The target is a DUF6634 family protein from Phyllobacteriaceae: GSLPEELAGVEPPILDRWAPAFGNNVFLVGLSTGHPKLIGENRLISTSELMLVSEDQTWARTLSRWYRLGREVSRTELDG

The starting binder is a nanobody (VHH): QVQLQESGGGLVQPGGSLRLSCAASGRIDGIYLDSWFRQAPGKEREFVATAIWSQGITFYADSVQGRFTVSRDNAKNTVYLQMNSLKPEDTAVYYCAILAHTGGEPNLDYWGQGTQVTVSS

Folding the sequences together gives this model.
């Protein structure tokens, strides 16, 4: 789907190979590129609490910031 | 406070296998990502593999998918990287790392010193 209007003038980091993880809250793990604080390309991160994910899973909002989402990791594919 | 030490690197022919070990000298509570990175001469450090055991999540860089496997031995507090079908482009210093989830930014990172893997005929 389309990027929210709020993001039109903003370059959010890309989170590739992402997956939800479940602790006290739901958060994302994945490979970040373009993060304003966690500098680096394809940098492994975990995010703050997940707040919103677009219906087509192309973007997400955490407590801290927006992310453009790349490829989702499948748990069944990686079982083992 | 956690300290990490890699071992198991060495010289191997193309098509061969190696298993790297990452021994930890402490424990991390909560959710954490056991991970492997590598750095070839003149290149930036790049992601290789990660596992989040409590979540059943494991994923790999495209370049190693299907050839490398992460596993662990909880009794020894040790994580392994099994590297099969090795290629010259896998030549690098390999680092293990633990990224502790904090719920905020930045994460807390712990890194090993690295172990050399050289794949050449």
């Amino acid at each position: 789907g389309s990027l929210p209007e709020e993001l039109a003038g903003v370059e959010p980091p890309i989170l590739d190979r992402w997956a939800p993880a479940f602790g006290n809250n739901v958060f994302l793990v994945g490979l970040s590129t373009g993060h304003p604080k966690l500098i680096g390309e394809n940098r492994l991160i975990s995010t703050s609490e997940l707040m919103l994910v677009s219906e087509d899973q192309t973007w997400a909002r955490t407590l801290s910031r927006w992310y453009r989402l790349g490829r989702e990791v499948s748990r069944t594919e990686l079982d083992g | 406070q956690v300290q990490l030490q890699e071992s198991g690197g060495g010289l191997v022919q193309p098509g061969g296998s190696l298993r790297l070990s990452c021994a930890a000298s402490g424990r991390i509570d909560g959710i954490y990502l056991d991970s492997w990175f590598r750095q070839a001469p003149g290149k930036e450090r790049e992601f290789v593999a990660t596992a989040i055991w409590s979540q059943g999540i494991t994923f790999y860089a495209d370049s190693v998918q299907g050839r490398f496997t992460v596993s662990r031995d909880n009794a020894k507090n040790t994580v392994y990287l099994q590297m099969n079908s090795l290629k010259p482009e896998d030549t690098a210093v390999y680092y293990c790392a633990i990224l502790a989830h904090t719920g905020g930014e930045p994460n807390l990172d712990y890194w090993g010193q690295g172990t050399q893997v050289t794949v050449s005929s």

Residues are numbered sequentially along each chain, not by an antibody scheme. All structures and outcomes are computed predictions, with no assay behind them.

The site spans several target strands and neighbouring loops. Target L44 is surrounded by binder L33, F37, F47, T50, F59 and L99. The binder's CDR2 loop lies against target A19, A21, F22 and R75, while CDR3 reaches target F27, H35, S46 and R65. Framework D62 forms salt bridges with target R17 and R71. Each mutant carries binder substitutions and is compared with the parent sequence, meaning the best design so far.

## Mutant 1: I57T/N107E

In CDR2, I57 rests against target A19 and R75; in CDR3, N107 grazes target L38, I45 and S46. With I57T/N107E, modelled binding drops sharply. The binder shifts, and both new residues make only marginal contact. Lost hydrophobic packing at position 57 is a plausible cause, although the glutamate may contribute.

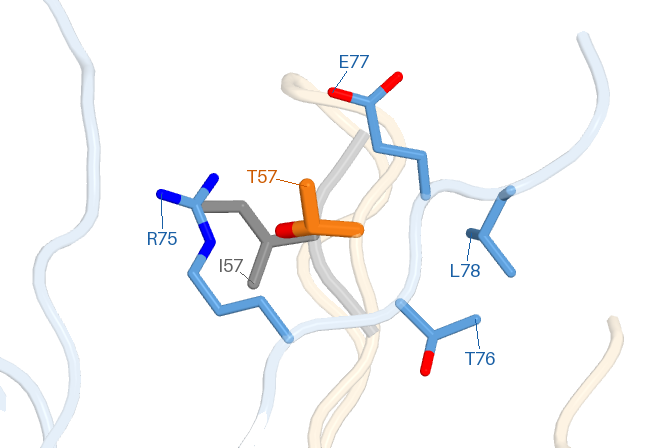
I57T near target R75, T76, E77 and L78, with the old binder laid onto the new pose (old side chain gray, new orange, target blue). In every panel, a dashed line is a polar contact in that particular model; the text goes by what most predictions agree on, which may be fewer bonds.

## Mutant 2: I31S/F59H/N107Y

Alongside N107, this mutant replaces CDR1 I31, which contacts target F27, and CDR2 F59, which sits among target R17, G30, L31, L44 and V73. The binder is predicted to grip far less well. No reliable pose emerges, but making two hydrophobic contact residues polar may be responsible.

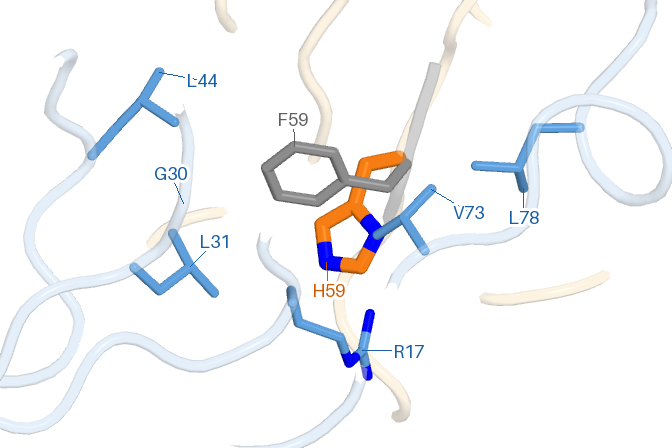
F59H laid onto the earlier pose, with target R17, G30, L31, L44, V73 and L78.

## Mutant 3: I57S

I57S alone replaces the side chain lying against target A19 and R75. In silico, affinity declines steeply relative to the parent sequence. Serine keeps no stable contact, the pose shifts, and binder L33, F47 and T50 lose their packing against target L44. Together with mutant 1, this suggests that nonpolar bulk at position 57 holds the wider interface in register.

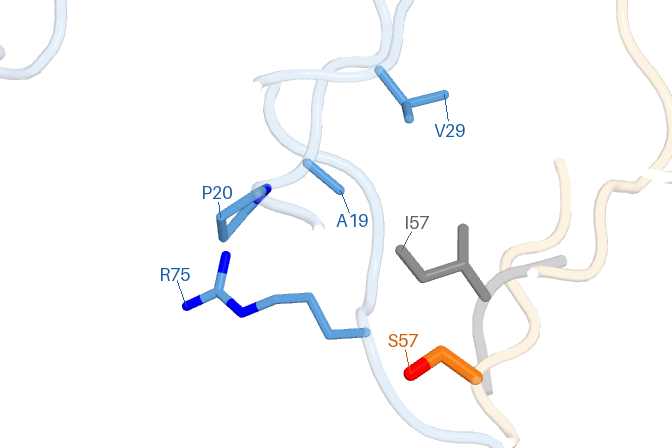
I57S with target A19, P20, V29 and R75.

## Mutant 4: Q55R/P106N/D109G

CDR2 Q55 contacts target A21 and F22 and hydrogen-bonds to the latter's backbone, while CDR3 P106 and D109 brush target L38 and R43, respectively. Predicted binding falls markedly. R55 loses the bond to target F22 and places a positive charge near target R75. Both effects could be costly, though the CDR3 substitutions cannot be excluded.

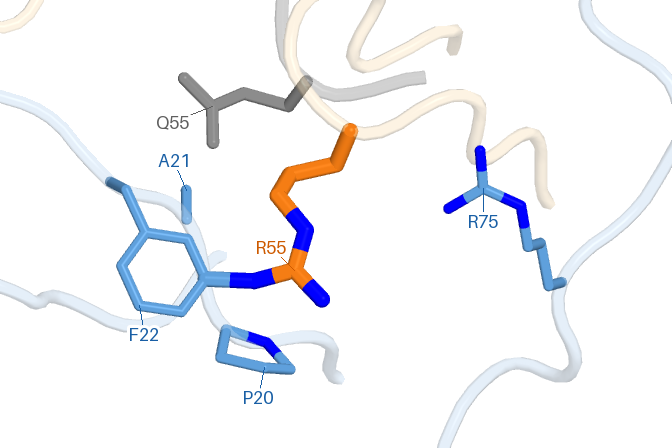
Q55R with target P20, A21, F22 and R75.

## Mutant 5: L33I

CDR1 L33 lies against target V29 and L44. With L33I, the modelled grip weakens. Isoleucine keeps both contacts, but binder F47 loses its packing against target L44. Branching closer to the backbone probably disturbs the fit of this hydrophobic cluster.

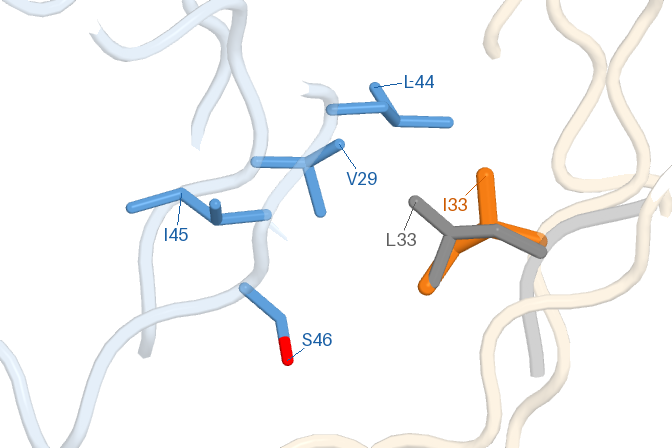
L33I with target V29, L44, I45 and S46.

## Mutant 6: T50R

CDR2 T50 is a small member of the cluster around target L44. The computed affinity of T50R falls far below that of the parent sequence. The binder cannot be placed with confidence, presumably because a long, charged side chain fits poorly into a crowded, nonpolar space.

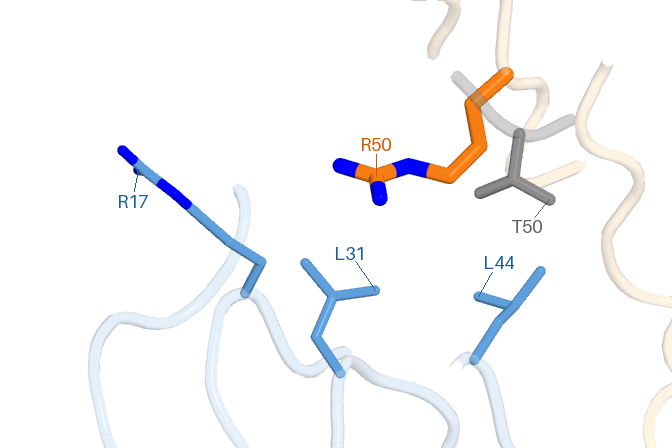
T50R with target R17, L31 and L44.

## Mutant 7: T50V/L99W/H101I

Binder T50 and L99 both touch target L44, while CDR3 H101 contacts target F27 and hydrogen-bonds to target S46. Binding drops heavily in the model, leaving the pose uncertain. Tryptophan may overfill the cluster, and isoleucine cannot supply histidine's hydrogen bond, but the three effects are inseparable here.

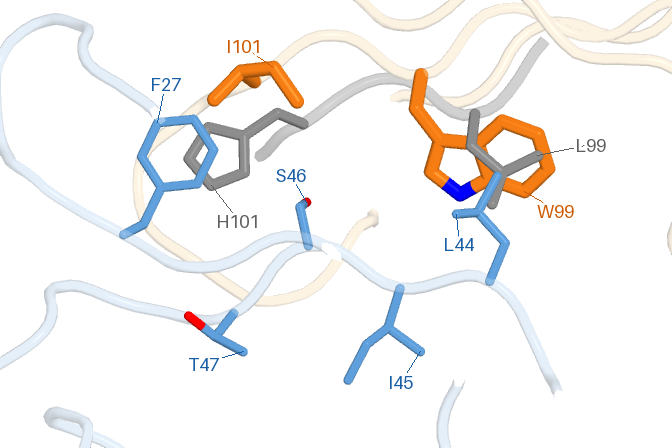
H101I and L99W with target F27, L44, I45, S46 and T47.

## Mutant 8: W53F/G104D

CDR2 W53 has no persistent target contact, and CDR3 G104 only skims target S48. With W53F/G104D, the binder is predicted to grip better, and this mutant becomes the parent sequence. F53 now meets target L78. D104 makes little contact itself, yet binder E105 and N107 gain hydrogen bonds to the backbones of target S48 and S46, respectively. The smaller ring may fit more easily, or replacing glycine may steady CDR3.

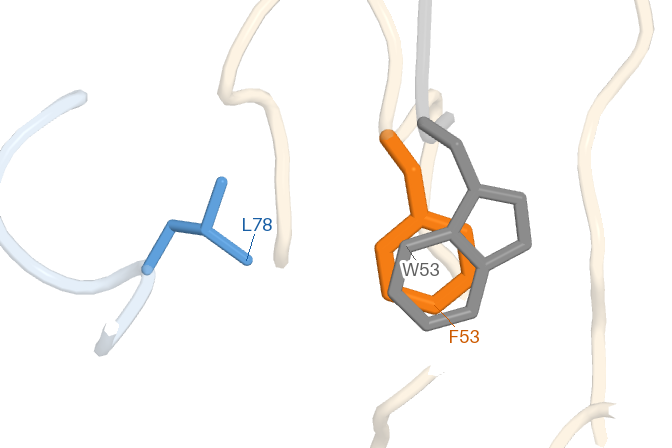
W53F with target L78.

## Mutant 9: F53I/H101L/G103Q

Binder F53 contacts target L78, H101 engages target F27 and S46, and G103 lightly touches target T47 and S48. In silico, affinity declines greatly, and no dependable pose is found. As in mutant 7, an aliphatic residue replaces the hydrogen-bonding H101, which suggests a shared cause without isolating it.

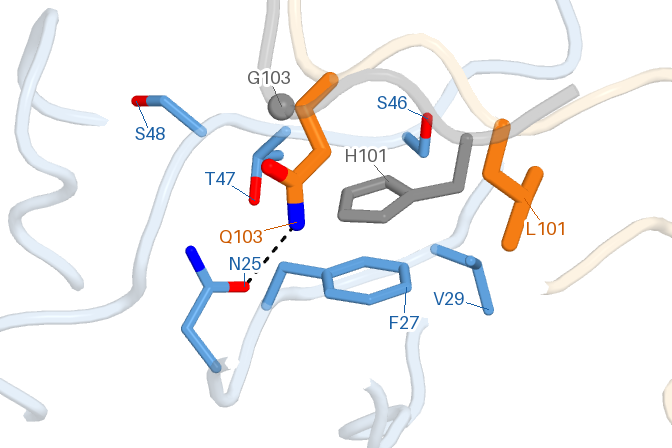
H101L and G103Q with target N25, F27, V29, S46, T47 and S48.

## Mutant 10: Q55L/G56V/N107E

Binder Q55 and N107 hydrogen-bond to target F22 and S46, respectively, while G56 grazes target R75 and L78. Modelled binding drops sharply, without a trustworthy pose. Leucine cannot form side-chain hydrogen bonds, valine may strain CDR2, and glutamate lacks asparagine's donor group; any of these could matter.

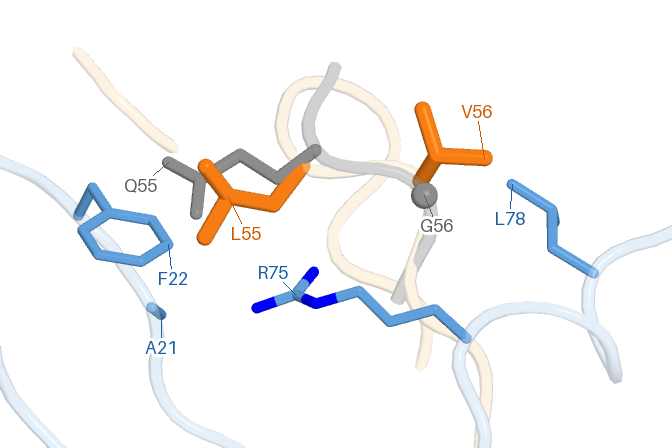
Q55L and G56V laid onto the earlier pose, with target A21, F22, R75 and L78.

## Mutant 11: L33V/F59Y

Binder L33 and F59 both border target L44, with F59 also reaching target R17, G30, L31 and V73. With L33V/F59Y, the predicted grip is much weaker. V33 retains its partners, but Y59 lies against target A19, V73 and R75 and hydrogen-bonds to the backbone of target P20. The added hydroxyl may draw the ring from its original seat, while valine shares the early branching suspected in L33I.

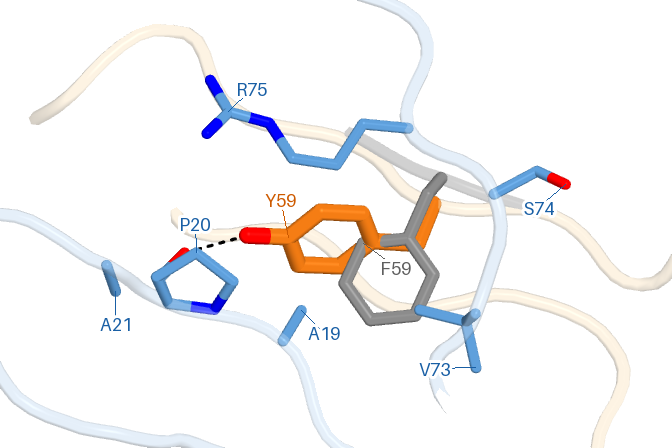
F59Y, with the old binder laid onto the new pose, near target A19, P20, A21, V73, S74 and R75.

## Mutant 12: I31V/T50S/E105K

Binder I31 touches target F27, and T50 touches target L44. CDR3 E105 forms a salt bridge with target R65 and hydrogen bonds with target H35, S48 and Y67. Computed affinity is on par with the parent sequence, which is retained. V31 and S50 preserve their packing, whereas K105 has no lasting contact. The glutamate's polar network may add little net stability, unless the other substitutions compensate.

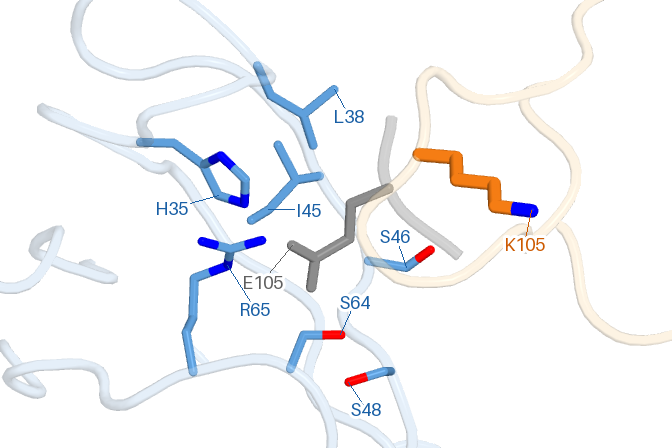
E105K with target H35, L38, I45, S46, S48, S64 and R65.

## Mutant 13: F53M/Q55W

In CDR2, F53 rests on target L78, and Q55 hydrogen-bonds to target F22 and R75. Predicted binding falls steeply. M53 disengages, and W55 lies against target A21 and F22 without either hydrogen bond. Binder I57 and F59 also lose some packing, suggesting that the pair unsettles the loop.

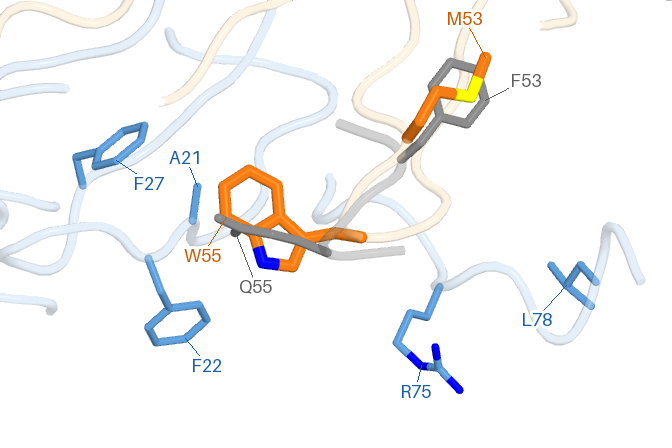
Q55W and F53M with target A21, F22, F27, R75 and L78.

## Mutant 14: F53L/T58M

CDR2 F53 and T58 both contact target L78. With F53L/T58M, the binder is expected to grip less well. Neither replacement holds a steady contact, and binder I57 loses target A19. Leucine may lack the ring's reach, or methionine may be too long for position 58.

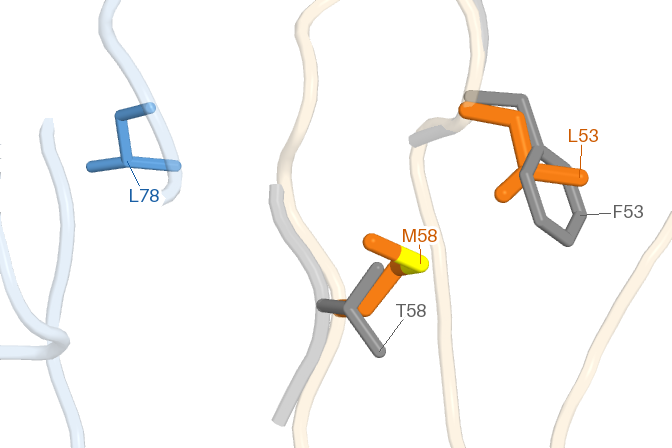
T58M and F53L with target L78.

## Mutant 15: I52L/F59L/A100V

CDR2 I52 brushes target A21 and V29, F59 contacts target R17, G30, L31, L44 and V73, and CDR3 A100 has no stable target partner. In silico, affinity improves, and all three substitutions enter the parent sequence. L59 keeps target R17, G30 and V73, L52 remains marginal, and V100 stays unengaged. The contacts do not explain the gain.

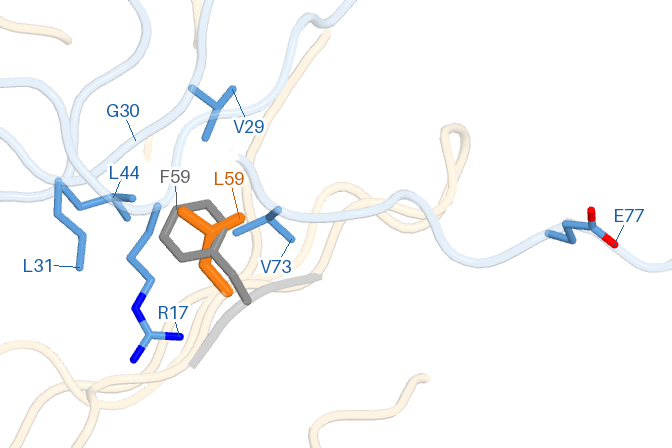
F59L with target R17, V29, G30, L31, L44, V73 and E77.

## Mutant 16: S35M/N107Y

CDR1 S35 scarcely reaches target L44, while N107 hydrogen-bonds to both the backbone and side chain of target S46. Modelled binding drops. M35 now packs against target L44, but binder F37 no longer does. Y107 trades the hydrogen bonds for contact with target L38 and I45. The added bulk apparently fails to repay the interactions it displaces.

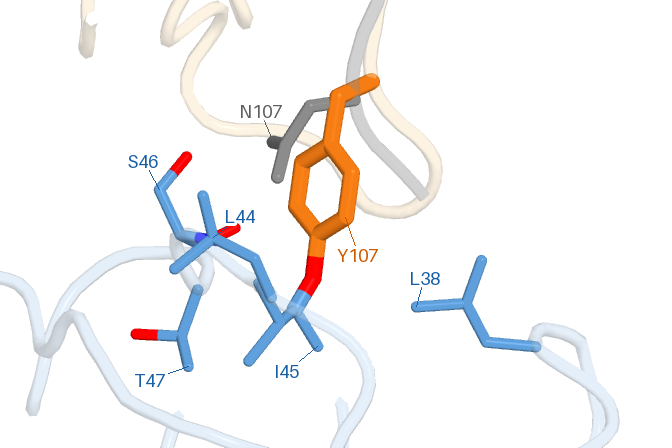
N107Y with target L38, L44, I45, S46 and T47.

## Mutant 17: T58A

In the current parent sequence, CDR2 T58 only grazes target V73 and T76. With T58A, the predicted grip strengthens, and the substitution is kept. A58 settles against target L78, binder F53 gains target D79 and G80, and framework S71 meets target D79. The smaller side chain probably lets the target's C-terminal segment lie closer.

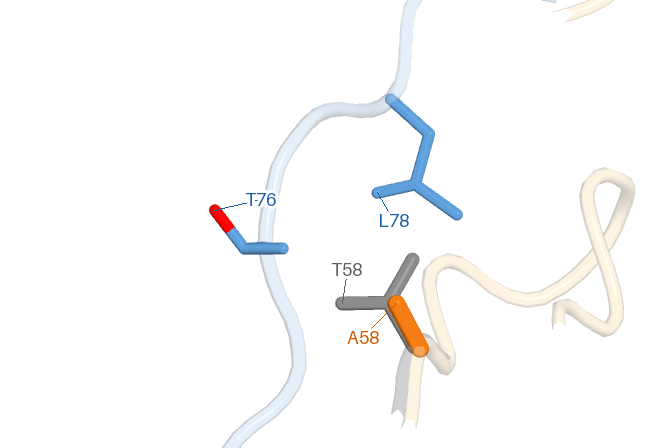
T58A with target T76 and L78.

## The resulting design

The best design is mutant 17, which carries I52L/W53F/T58A/F59L/A100V/G104D and is predicted, with a confidently modelled interface, to bind far better than the starting nanobody: QVQLQESGGGLVQPGGSLRLSCAASGRIDGIYLDSWFRQAPGKEREFVATALFSQGIALYADSVQGRFTVSRDNAKNTVYLQMNSLKPEDTAVYYCAILVHTGDEPNLDYWGQGTQVTVSS

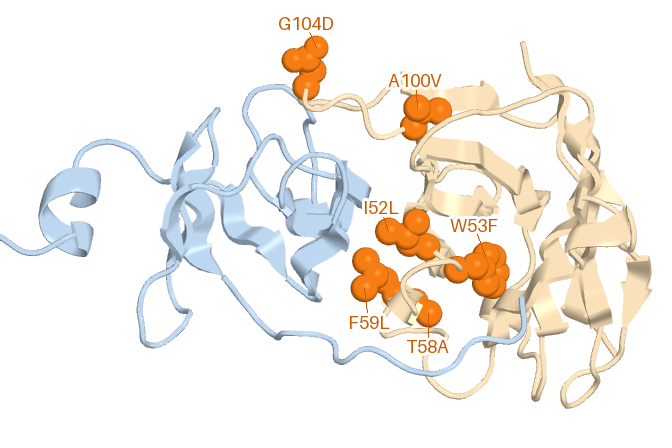
The final complex, with the target pale blue, the binder pale orange and side chains that differ from the start as orange spheres.

The predictions favor a closely fitted, largely hydrophobic cluster around target L44, built from binder L33, F37, F47 and L99 with a small residue at position 50. In CDR2, single substitutions support isoleucine at 57 and alanine at 58. Combined substitutions point, less certainly, to phenylalanine at 53 against target L78, glutamine at 55 bonding to the backbone of target F22, and nonpolar leucine or phenylalanine at 59. They likewise favor CDR3 H101 and N107 as hydrogen-bond partners for target S46, whereas binder E105 appears replaceable despite its extensive contacts.

The modelled outcomes argue against branching near the backbone at binder position 33, arginine at 50 or 55, polar replacements at 57 or 59, and exchanging the hydrogen bonds of 55, 101 or 107 for hydrophobic bulk.